Designing a minibinder against bacterial UDP-glucose 4-epimerase

The starting design is a 68-residue minibinder that lays its first helix and the following loop against bacterial UDP-glucose 4-epimerase. Every structure and binding outcome described here is computed rather than measured.

Target sequence: MRKVLITGAAGQIGRSLRELLAGCYQFRCLDLKPISGADDVIIADITDFEAVSQAMDGVDGVIHLASNPDVQQPWEDVYRGGIAGTYNVFEAARRVGIKQLIYASSNHVSGWREVVGESHITPEMVVRPDSLYGVGKAFGEALAQFFVDQYGMSIICLRIGSFLPYPNSDRSLKTWCSPRDLAQLVQKSLDHQDLGFQIFYGVSNNTNRIWNIDNARQLIDYQPQDNAELNYITDKPNV

Starting binder: GLTFDDFWTLYRYRFALRRVHGPDPNSDDIDDEEDEELESLDEDENFARILKAGLMTEEELEHYRRLR

A model of the two together, with the target as the first chain:
């Protein structure tokens, strides 16, 4: 069973992946927060290059999730975690010879296309970030491309939609990525170790999906199982 | 060992319980102890609430029963 490092392992995505893929991989967890019940945990900041480097020992692949998830975060947070921290993770993996990395990018990399009402948005279109958060994620995608080309790594960037147990807003009806669909996408991405640089939208099979997933369907047989309209919940009183 | 569908069934049941008992299933504030409390309640009543809410099918709930 392959050993996979998850940065950001204490977050909602990290917890869900560790739980849903527990039968597939041995996970080493890296996060600022402690994780009860996990066997292999390193409490560290990704801006600490030495700690990140030590976390790579004996690891076969990396899932890099660690990020401040606030879309409205100030530039300082984007620079520190999104840029400097992401570089540390990529570089530490490269130095120890880890070939495979899954990078948690974001739909916000193309978010301005959604703002202006585009549909059928593809991974190949020029990035149009809607935020400094999206700019930081676009940096990570560019870094991934460089590490693939320069060092022969295989790095799949996931532009993750709205990751929630249940969709609960008009936007999430279009953008929802269910826990099992993200877990499938990650598992299938990890099982294809030689795809070079790829960008996949992480989104469920929503009726009004705005992002194209044909490349993930063709390259890794991604088959999202959930539709936001069949899982939508509301808090409105029934009076 | 457990399959992916087994882990998904366990995962889905936990969040369905949150939904039918009132906690926000999307909240990051709910910890393992709170989930364990919900899971310790009367299983037949939990199944009935989940079925009524349409969150899992009878077949999915029977799958959960075999796993626990």
């Amino acid at each position: 069973m392959r050993k996979v490092l998850i940065t950001g392992a204490a977050g909602q995505i990290g917890r869900s992946l560790r739980e849903l893929l527990a039968g597939c991989y041995q996970f080493r967890c890296l996060d600022l927060k402690p994780i009860s019940g996990a066997d292999d945990v390193i409490i560290a900041d990704i801006t600490d290059f030495e700690a990140v480097s030590q976390a790579m020992d004996g690891v076969d692949g990396v899932i890099h999730l660690a990020s401040n998830p606030d879309v409205q975060q100030p530039w300082e947070d984007v620079y520190r975690g999104g840029i400097a921290g992401t570089y540390n993770v990529f570089e530490a993996a490269r130095r120890v010879g880890i070939k495979q990395l899954i990078y948690a990018s974001s739909n916000h990399v193309s978010g301005w296309r959604e703002v202006v009402g585009e549909s059928h948005i593809t991974p190949e279109m020029v990035v149009r970030p809607d935020s400094l958060y999206g700019v930081g994620k676009a940096f990570g995608e560019a870094l991934a491309q460089f590490f693939v080309d320069q060092y022969g790594m295989s790095i799949i960037c996931l532009r993750i939609g709205s990751f929630l147990p249940y969709p609960n807003s008009d936007r999430s009806l279009k953008t929802w990525c269910s826990p099992r669909d993200l877990a499938q996408l990650v598992q299938k991405s990890l099982d294809h170790q030689d795809l070079g640089f790829q960008i996949f939208y992480g989104v469920s099979n929503n009726t009004n999906r705005i992002w194209n997933i044909d490349n993930a369907r063709q390259l890794i047989d991604y088959q999202p199982q959930d539709n936001a309209e069949l899982n939508y919940i509301t808090d409105k009183p029934n009076v | 060992g457990l399959t992916f569908d087994d882990f998904w069934t366990l995962y889905r049941y936990r969040f369905a319980l949150r939904r039918v008992h009132g906690p926000d299933p999307n909240s990051d504030d709910i910890d393992d102890e709170e989930d364990e409390e919900l899971e310790s309640l009367d299983e037949d009543e939990n199944f009935a609430r989940i079925l009524k809410a349409g969150l899992m099918t009878e077949e999915e709930l029977e799958h959960y029963r075999r796993l626990r």

Binder Phe4, Phe7, Trp8 and Tyr11 gather around target Leu20. Further along, binder Phe15, Ala16, Pro25, Asn26 and Leu55 meet target Tyr166, while binder Arg19 reaches target Ile233. Salt bridges join binder Arg14 to target Glu19 and binder Asp28 to target Arg15. Each variant makes substitutions in the best binder so far, called the template, and is compared with it.

The first variant combines p.Tyr11Asp and p.Asn26Phe. Tyr11 hydrogen-bonds to target Ser16 and lies against Glu19, Leu20 and Pro179; Asn26 touches target Leu164 and hydrogen-bonds to the Tyr166 backbone. In prediction, this variant behaves as a severely compromised binder. It has no reliable placement, perhaps because aspartate suits a largely nonpolar patch poorly and phenylalanine cannot supply the loop's hydrogen bond.

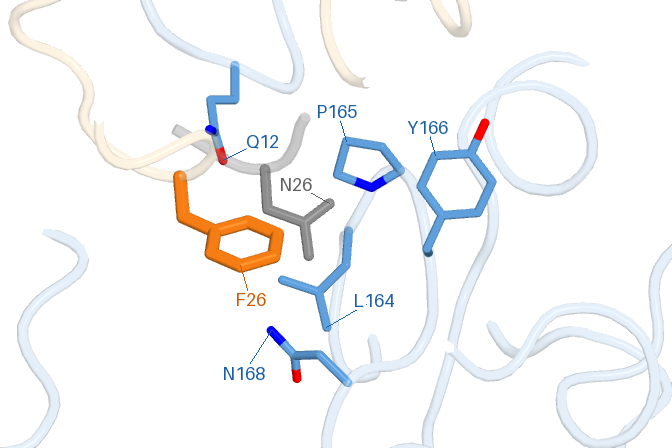
The p.Asn26Phe site near target Leu164, Pro165 and Tyr166, with the old side chain gray, the new one orange and target residues blue. The close-ups each come from a single predicted structure, whose polar contacts are dashed; the text goes by what most predictions agree on, which may be fewer bonds.

Next, p.Tyr11Val and p.Asn26Phe alter the same contacts, joined by p.Arg19Phe, where arginine touches target Ile233 and hydrogen-bonds to the Thr234 backbone. When it comes to this set, predicted binding gets worse. Val11 keeps only target Glu19 and Leu20, Phe19 meets target Ile233, Lys236 and Pro237, and Phe26 meets target Pro165 and Asn168. Binder Phe15, Ala16 and Pro25 lose their contacts with target Tyr166, so the new packing apparently fails to repay the losses.

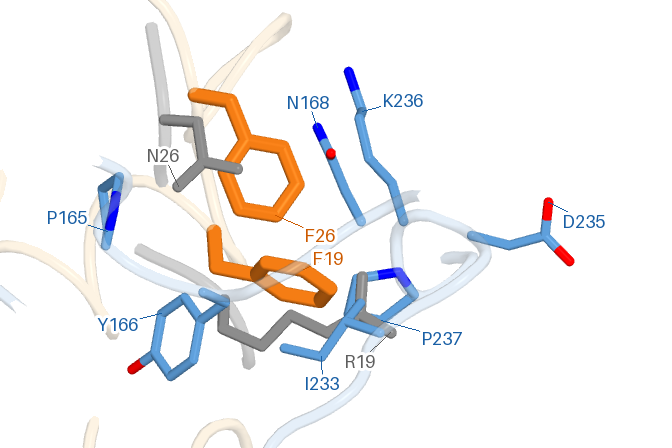
The p.Asn26Phe and p.Arg19Phe sites, with target Pro165, Asn168, Ile233 and Pro237.

Consider p.Phe7Arg, p.Trp8Tyr and p.Asn26Asp. Phe7 covers target Leu20, Ala22 and Gly23, Trp8 rests on target Leu20 and Arg180, and Asn26 bonds to the target backbone. When you put these into the binder, predicted affinity falls sharply. No dependable pose emerges, and the loss cannot be assigned to any one substitution.

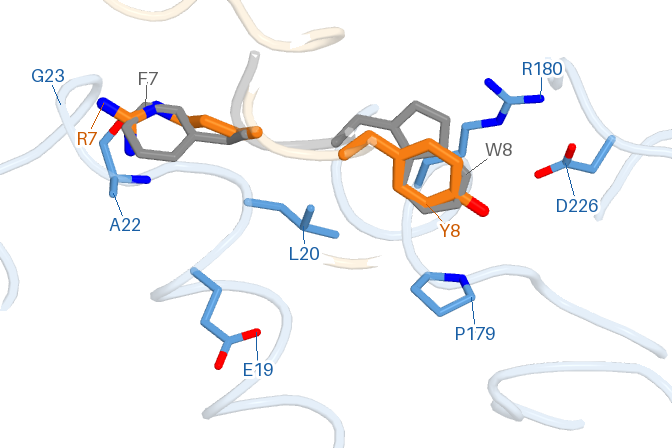
The p.Phe7Arg and p.Trp8Tyr sites, with target Leu20, Ala22 and Arg180.

Another variant carries p.Phe4Trp, p.Phe15Val and p.Ala16Met. Phe4 nestles among target Leu20, Leu21, Arg180 and Ala183, Phe15 lies on target Pro165 and Tyr166, and the Ala16 backbone hydrogen-bonds to that tyrosine. For modelled binding, the combination is strongly detrimental. The binder's position becomes uncertain, so crowding at positions 4 and 16 or lost reach at 15 are only possibilities.

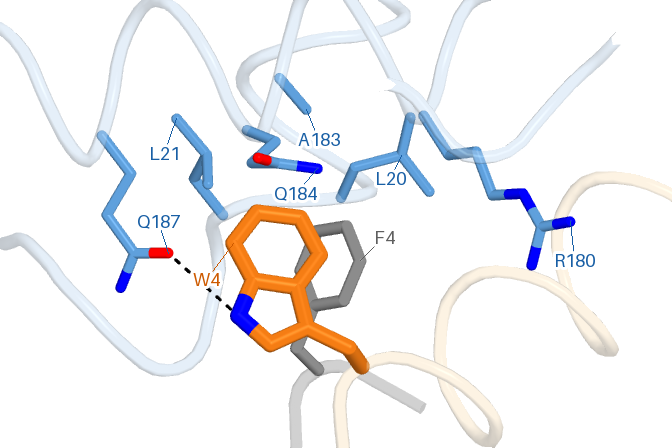
The p.Phe4Trp site among target Leu20, Leu21, Arg180 and Ala183.

The pair p.Phe4Thr and p.Arg14Ile changes that same nestled ring and the arginine paired with target Glu19. This variant is predicted to behave as a much weaker binder. Thr4 only grazes target Leu20 and Cys24, and Ile14 makes no lasting contact. Reduced nonpolar burial and the missing salt bridge may both contribute.

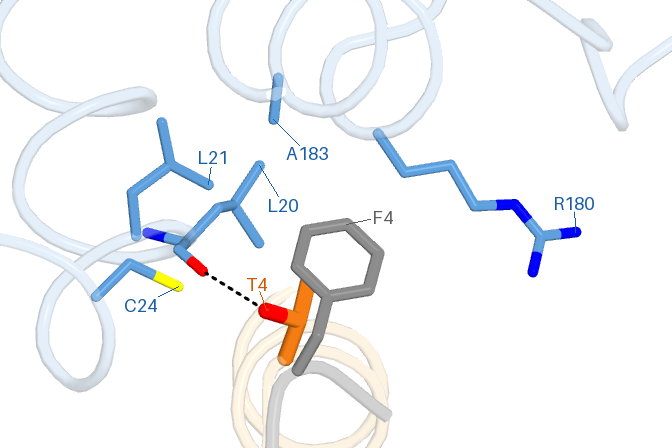
The p.Phe4Thr site, with target Leu20, Leu21 and Cys24.

With p.Arg14Glu and p.Asn26Gln, the contacts in question are the bridge to target Glu19 and the hydrogen bond to the target Tyr166 backbone. Here, predicted binding gets far worse. No trustworthy pose is found. Glutamate would plausibly repel target Glu19, and glutamine's extra carbon could misplace the amide.

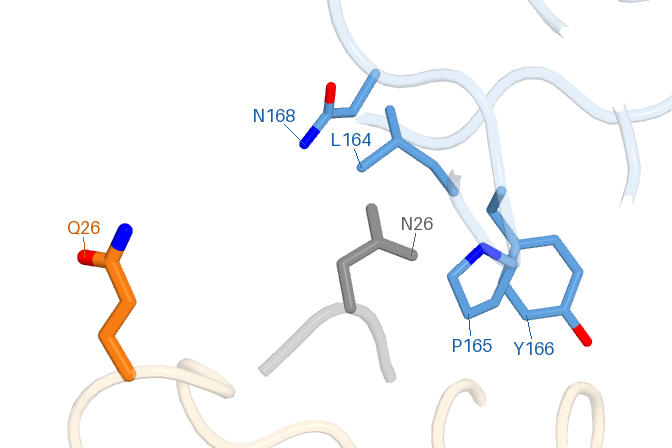
The p.Asn26Gln site overlaid on the template's pose, with target Leu164 and Tyr166.

Now take p.Leu10Arg and p.Arg19Tyr. Leu10 has no regular partner, while Arg19 engages target Ile233 and Thr234. When you put these in, computed affinity roughly holds, and the starting design remains the template. Arg10 merely brushes target Glu19. Tyr19 lies on target Ile233 and Pro237 and hydrogen-bonds to the Asp235 backbone, apparently a fair exchange for what arginine offers.

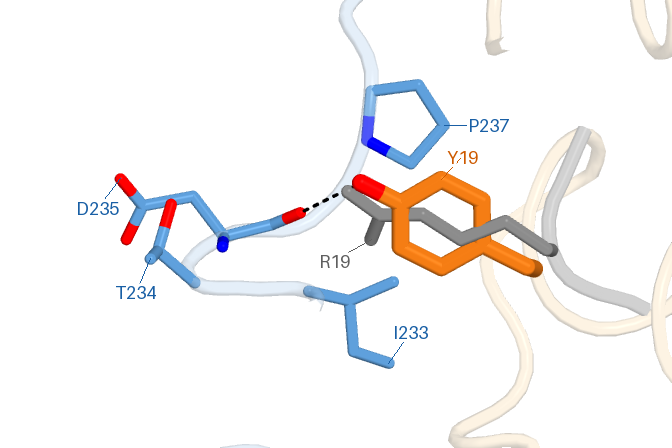
The p.Arg19Tyr site, with target Ile233, Asp235 and Pro237.

The same p.Arg19Tyr is then paired with p.Phe15Met, which replaces the ring on target Pro165 and Tyr166. For predicted binding, the pair is beneficial, and both substitutions enter the template. Met15 keeps the same partners, and Tyr19 rests on target Ile233. Flexible methionine may fit the surface more closely, but the contacts do not explain the gain.

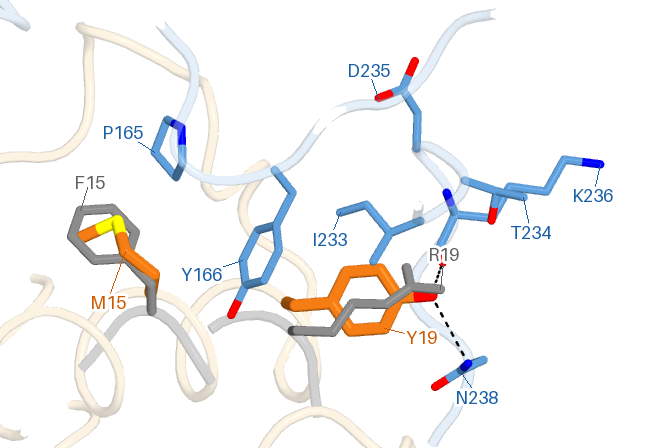
The p.Arg19Tyr and p.Phe15Met sites, with target Pro165, Tyr166 and Ile233.

On this template, p.Phe4Trp and p.Arg14Val revisit the pocket beside target Leu21 and the bridge to target Glu19. The variant behaves computationally as a badly compromised binder, without a credible pose. Tryptophan may be too large for the pocket, and valine is uncharged and less favorable in a helix.

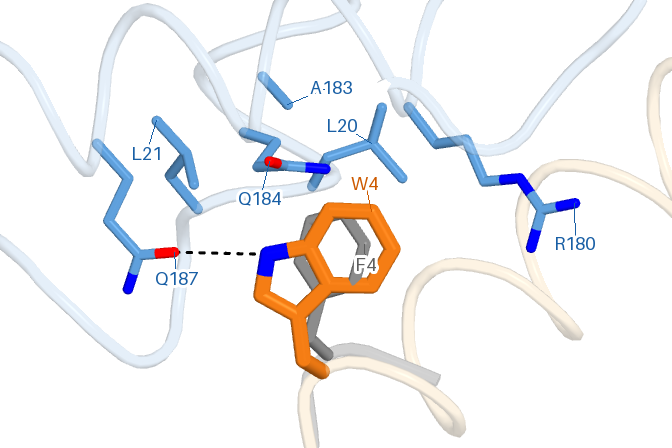
The p.Phe4Trp site, with target Leu21, Ala183, Gln184 and Gln187.

Next come p.Met15Gln, at the contact with target Pro165 and Tyr166, and p.Ala53Ile, at a third-helix position without a stable partner. When it comes to this pair, modelled binding gets worse. Ile53 gains target Ile233, but Gln15 retains only target Pro165. A polar amide probably suits the target's tyrosine ring less well than methionine does.

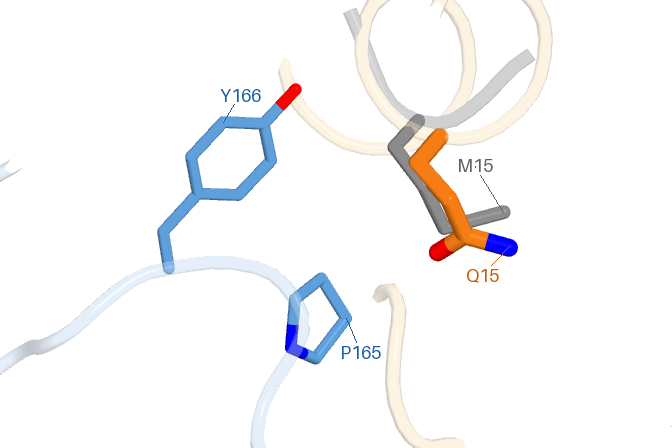
The p.Met15Gln site, with target Pro165 and Tyr166.

Then p.Arg14Pro is combined with p.Asn26Ile. Arg14 pairs with target Glu19, and in this template Asn26 touches target Leu164 and Pro165 and hydrogen-bonds to Gln12 and Tyr166. When you make both substitutions, expected affinity falls steeply. The binder cannot be placed reliably. Proline may distort the helix as well as remove the charge, and isoleucine's side chain cannot hydrogen-bond.

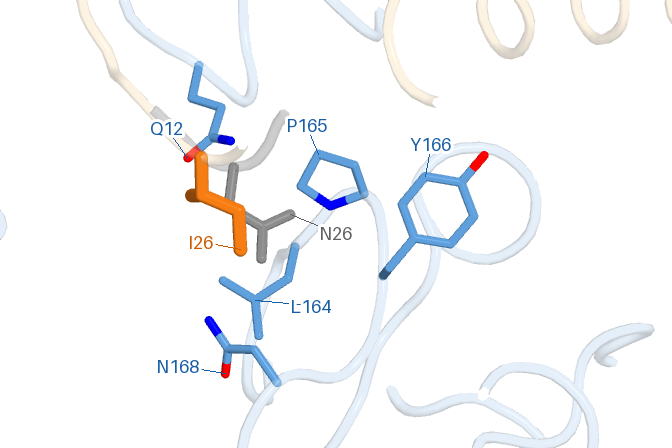
The p.Asn26Ile site, with target Gln12, Leu164 and Tyr166.

The set p.Arg14Gln, p.Tyr19Thr and p.Leu55Met changes the partners of target Glu19, Ile233 and Tyr166, respectively. For predicted binding, it is highly detrimental. Met55 preserves its contact, but Gln14 scarcely reaches target Glu19, and Thr19 leaves target Ile233 and only skims Tyr166. Binder Asp32 also comes near target Glu19, suggesting that repulsion adds to the lost attraction and packing.

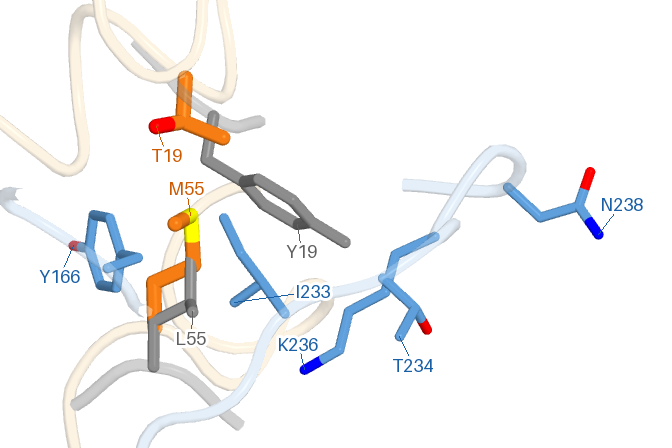
The p.Tyr19Thr and p.Leu55Met sites, with target Tyr166 and Ile233.

In another variant, p.Tyr19His changes the ring on target Ile233, and p.Arg49Met changes a residue with no persistent contact. It is predicted to behave much like the template, which is kept. His19 meets target Ile233 and Pro237, Met49 finds no partner, and binder Phe7 loses target Gly23. A different polar ring thus seems acceptable at position 19.

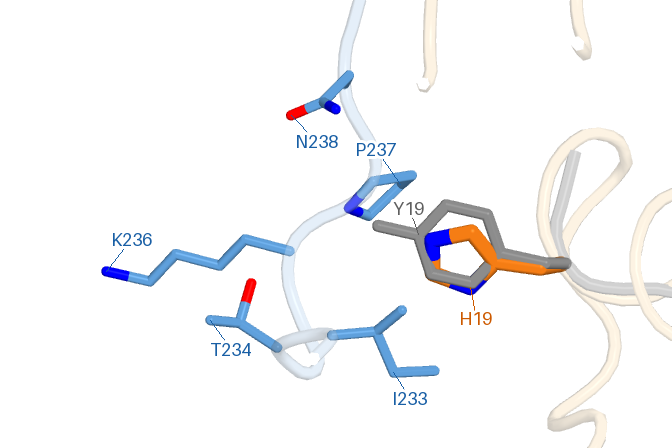
The p.Tyr19His site, with target Ile233 and Pro237.

Both p.Ala16Tyr and p.Ser27Leu enlarge small residues: in this template Ala16 lightly touches target Tyr166, and Ser27 skirts target Gln12 and Arg15. With these substitutions, computed binding gets far worse. No convincing pose remains, possibly because one or both sites lack room for a bulky side chain.

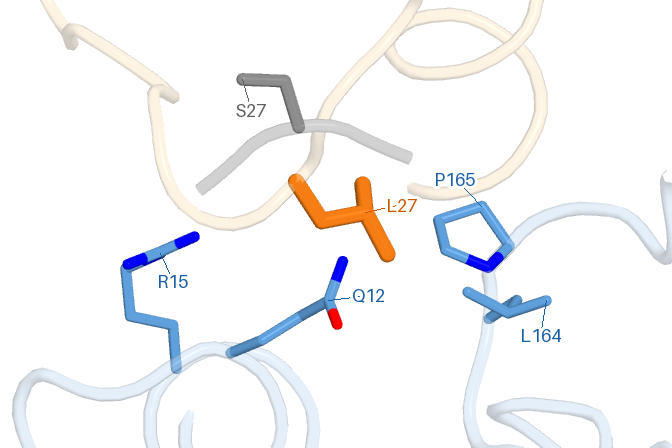
The p.Ser27Leu site overlaid on the template's pose, with target Gln12 and Arg15.

Consider p.Arg12Ala with p.Asp24Arg. Arg12 here hydrogen-bonds to target Asn231, whereas Asp24 has no consistent partner. When you introduce the pair, predicted affinity falls greatly. Ala12 just brushes target Tyr166, Arg24 stays unengaged, and binder Asn26 loses its backbone bond to target Gln12. Both the missing arginine bond and a disturbed loop could matter.

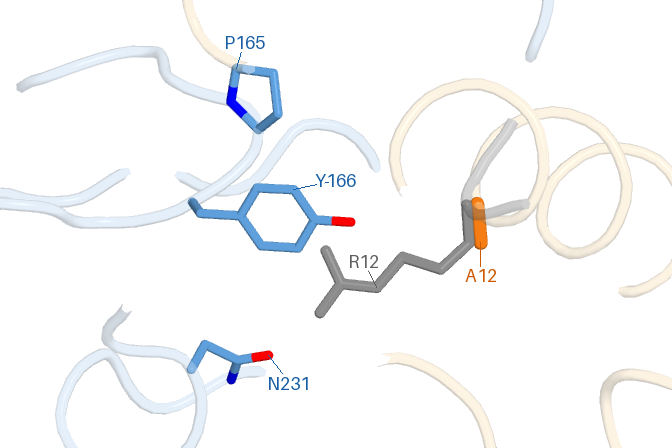
The p.Arg12Ala site, with target Tyr166 and Asn231.

The next pair is p.Asp5Glu, at a position without a lasting contact, and p.Phe7Arg, at the ring over target Leu20, Ala22 and Gly23. For modelled binding, the pair is beneficial, and both are carried forward. Glu5 remains free, while Arg7 still lies against target Leu20 and Ala22. Arginine's carbon chain may provide packing while its charge faces water, though no added contact accounts for the gain.

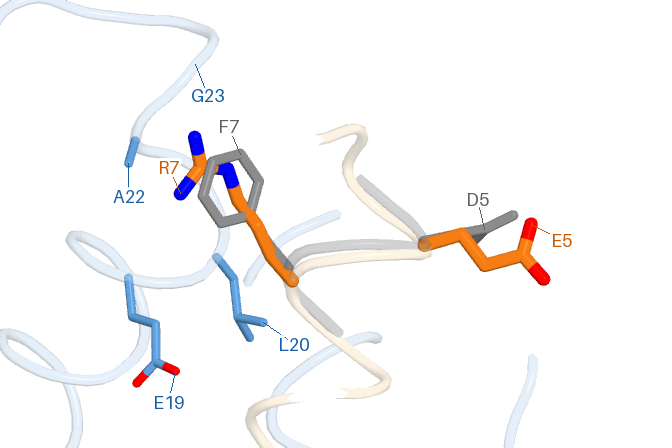
The p.Phe7Arg and p.Asp5Glu sites, with target Leu20, Ala22 and Gly23.

The substitutions p.Pro23Ile, p.Ile30Glu and p.Glu58Ala all replace residues that make no regular target contact. The variant behaves in prediction as an improved binder and becomes the template. Glu30 lies against target Arg15 and forms a salt bridge with it, and binder Asp28 adds a backbone hydrogen bond to the same arginine. Ile23 and Ala58 remain unengaged, so charge pairing is a plausible explanation, although its effect is not isolated.

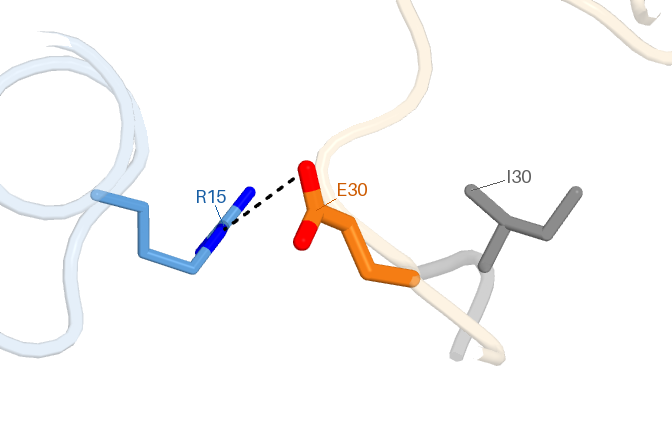
The p.Ile30Glu site, with target Arg15.

Now take p.Met15Tyr and p.Tyr19Met. Met15 covers target Pro165 and Tyr166; Tyr19 by now lies along target Ile233, Lys236 and Pro237 and hydrogen-bonds to Thr234 and Lys236. When it comes to this swap, predicted binding gets worse. Tyr15 keeps only target Pro165, Met19 keeps only target Ile233, and binder Ala16 loses its bond to target Tyr166. Thinner packing and lost hydrogen bonds probably share responsibility.

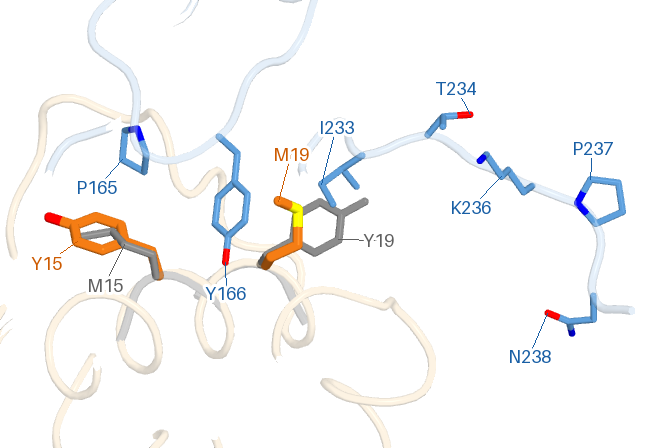
The p.Tyr19Met and p.Met15Tyr sites, with target Pro165, Tyr166, Ile233 and Thr234.

The best design overall carries p.Asp5Glu, p.Phe7Arg, p.Phe15Met, p.Arg19Tyr, p.Pro23Ile, p.Ile30Glu and p.Glu58Ala, and is predicted to bind far better than the start.

Final binder: GLTFEDRWTLYRYRMALRYVHGIDPNSDDEDDEEDEELESLDEDENFARILKAGLMTAEELEHYRRLR

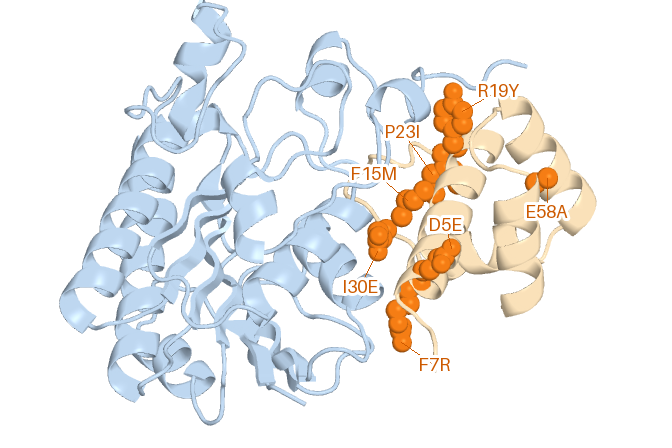
The whole final complex, with the target pale blue, the binder pale orange and side chains that differ from the start as orange spheres.

The predictions favor a helix presenting aromatic Phe4, Trp8 and Tyr11 around target Leu20, with arginine acceptable at binder position 7. They favor flexible, nonpolar Met15 and small Ala16 against target Tyr166, and a polar ring, tyrosine or histidine, at binder position 19 beside target Ile233. Around this packing, they favor matched polar partners: binder Arg14 for target Glu19, binder Asp28 and Glu30 for target Arg15, binder Arg12 for target Asn231, and binder Asn26 for the target Tyr166 backbone.

Because the substitutions come in groups, each preference is an inference. With that caution, the predictions argue against resizing binder Phe4, shortening Tyr11 or Arg12, removing the positive charge at 14, replacing Asn26, or adding bulk at 16 and 27, and against trading contact with target Tyr166 for packing elsewhere.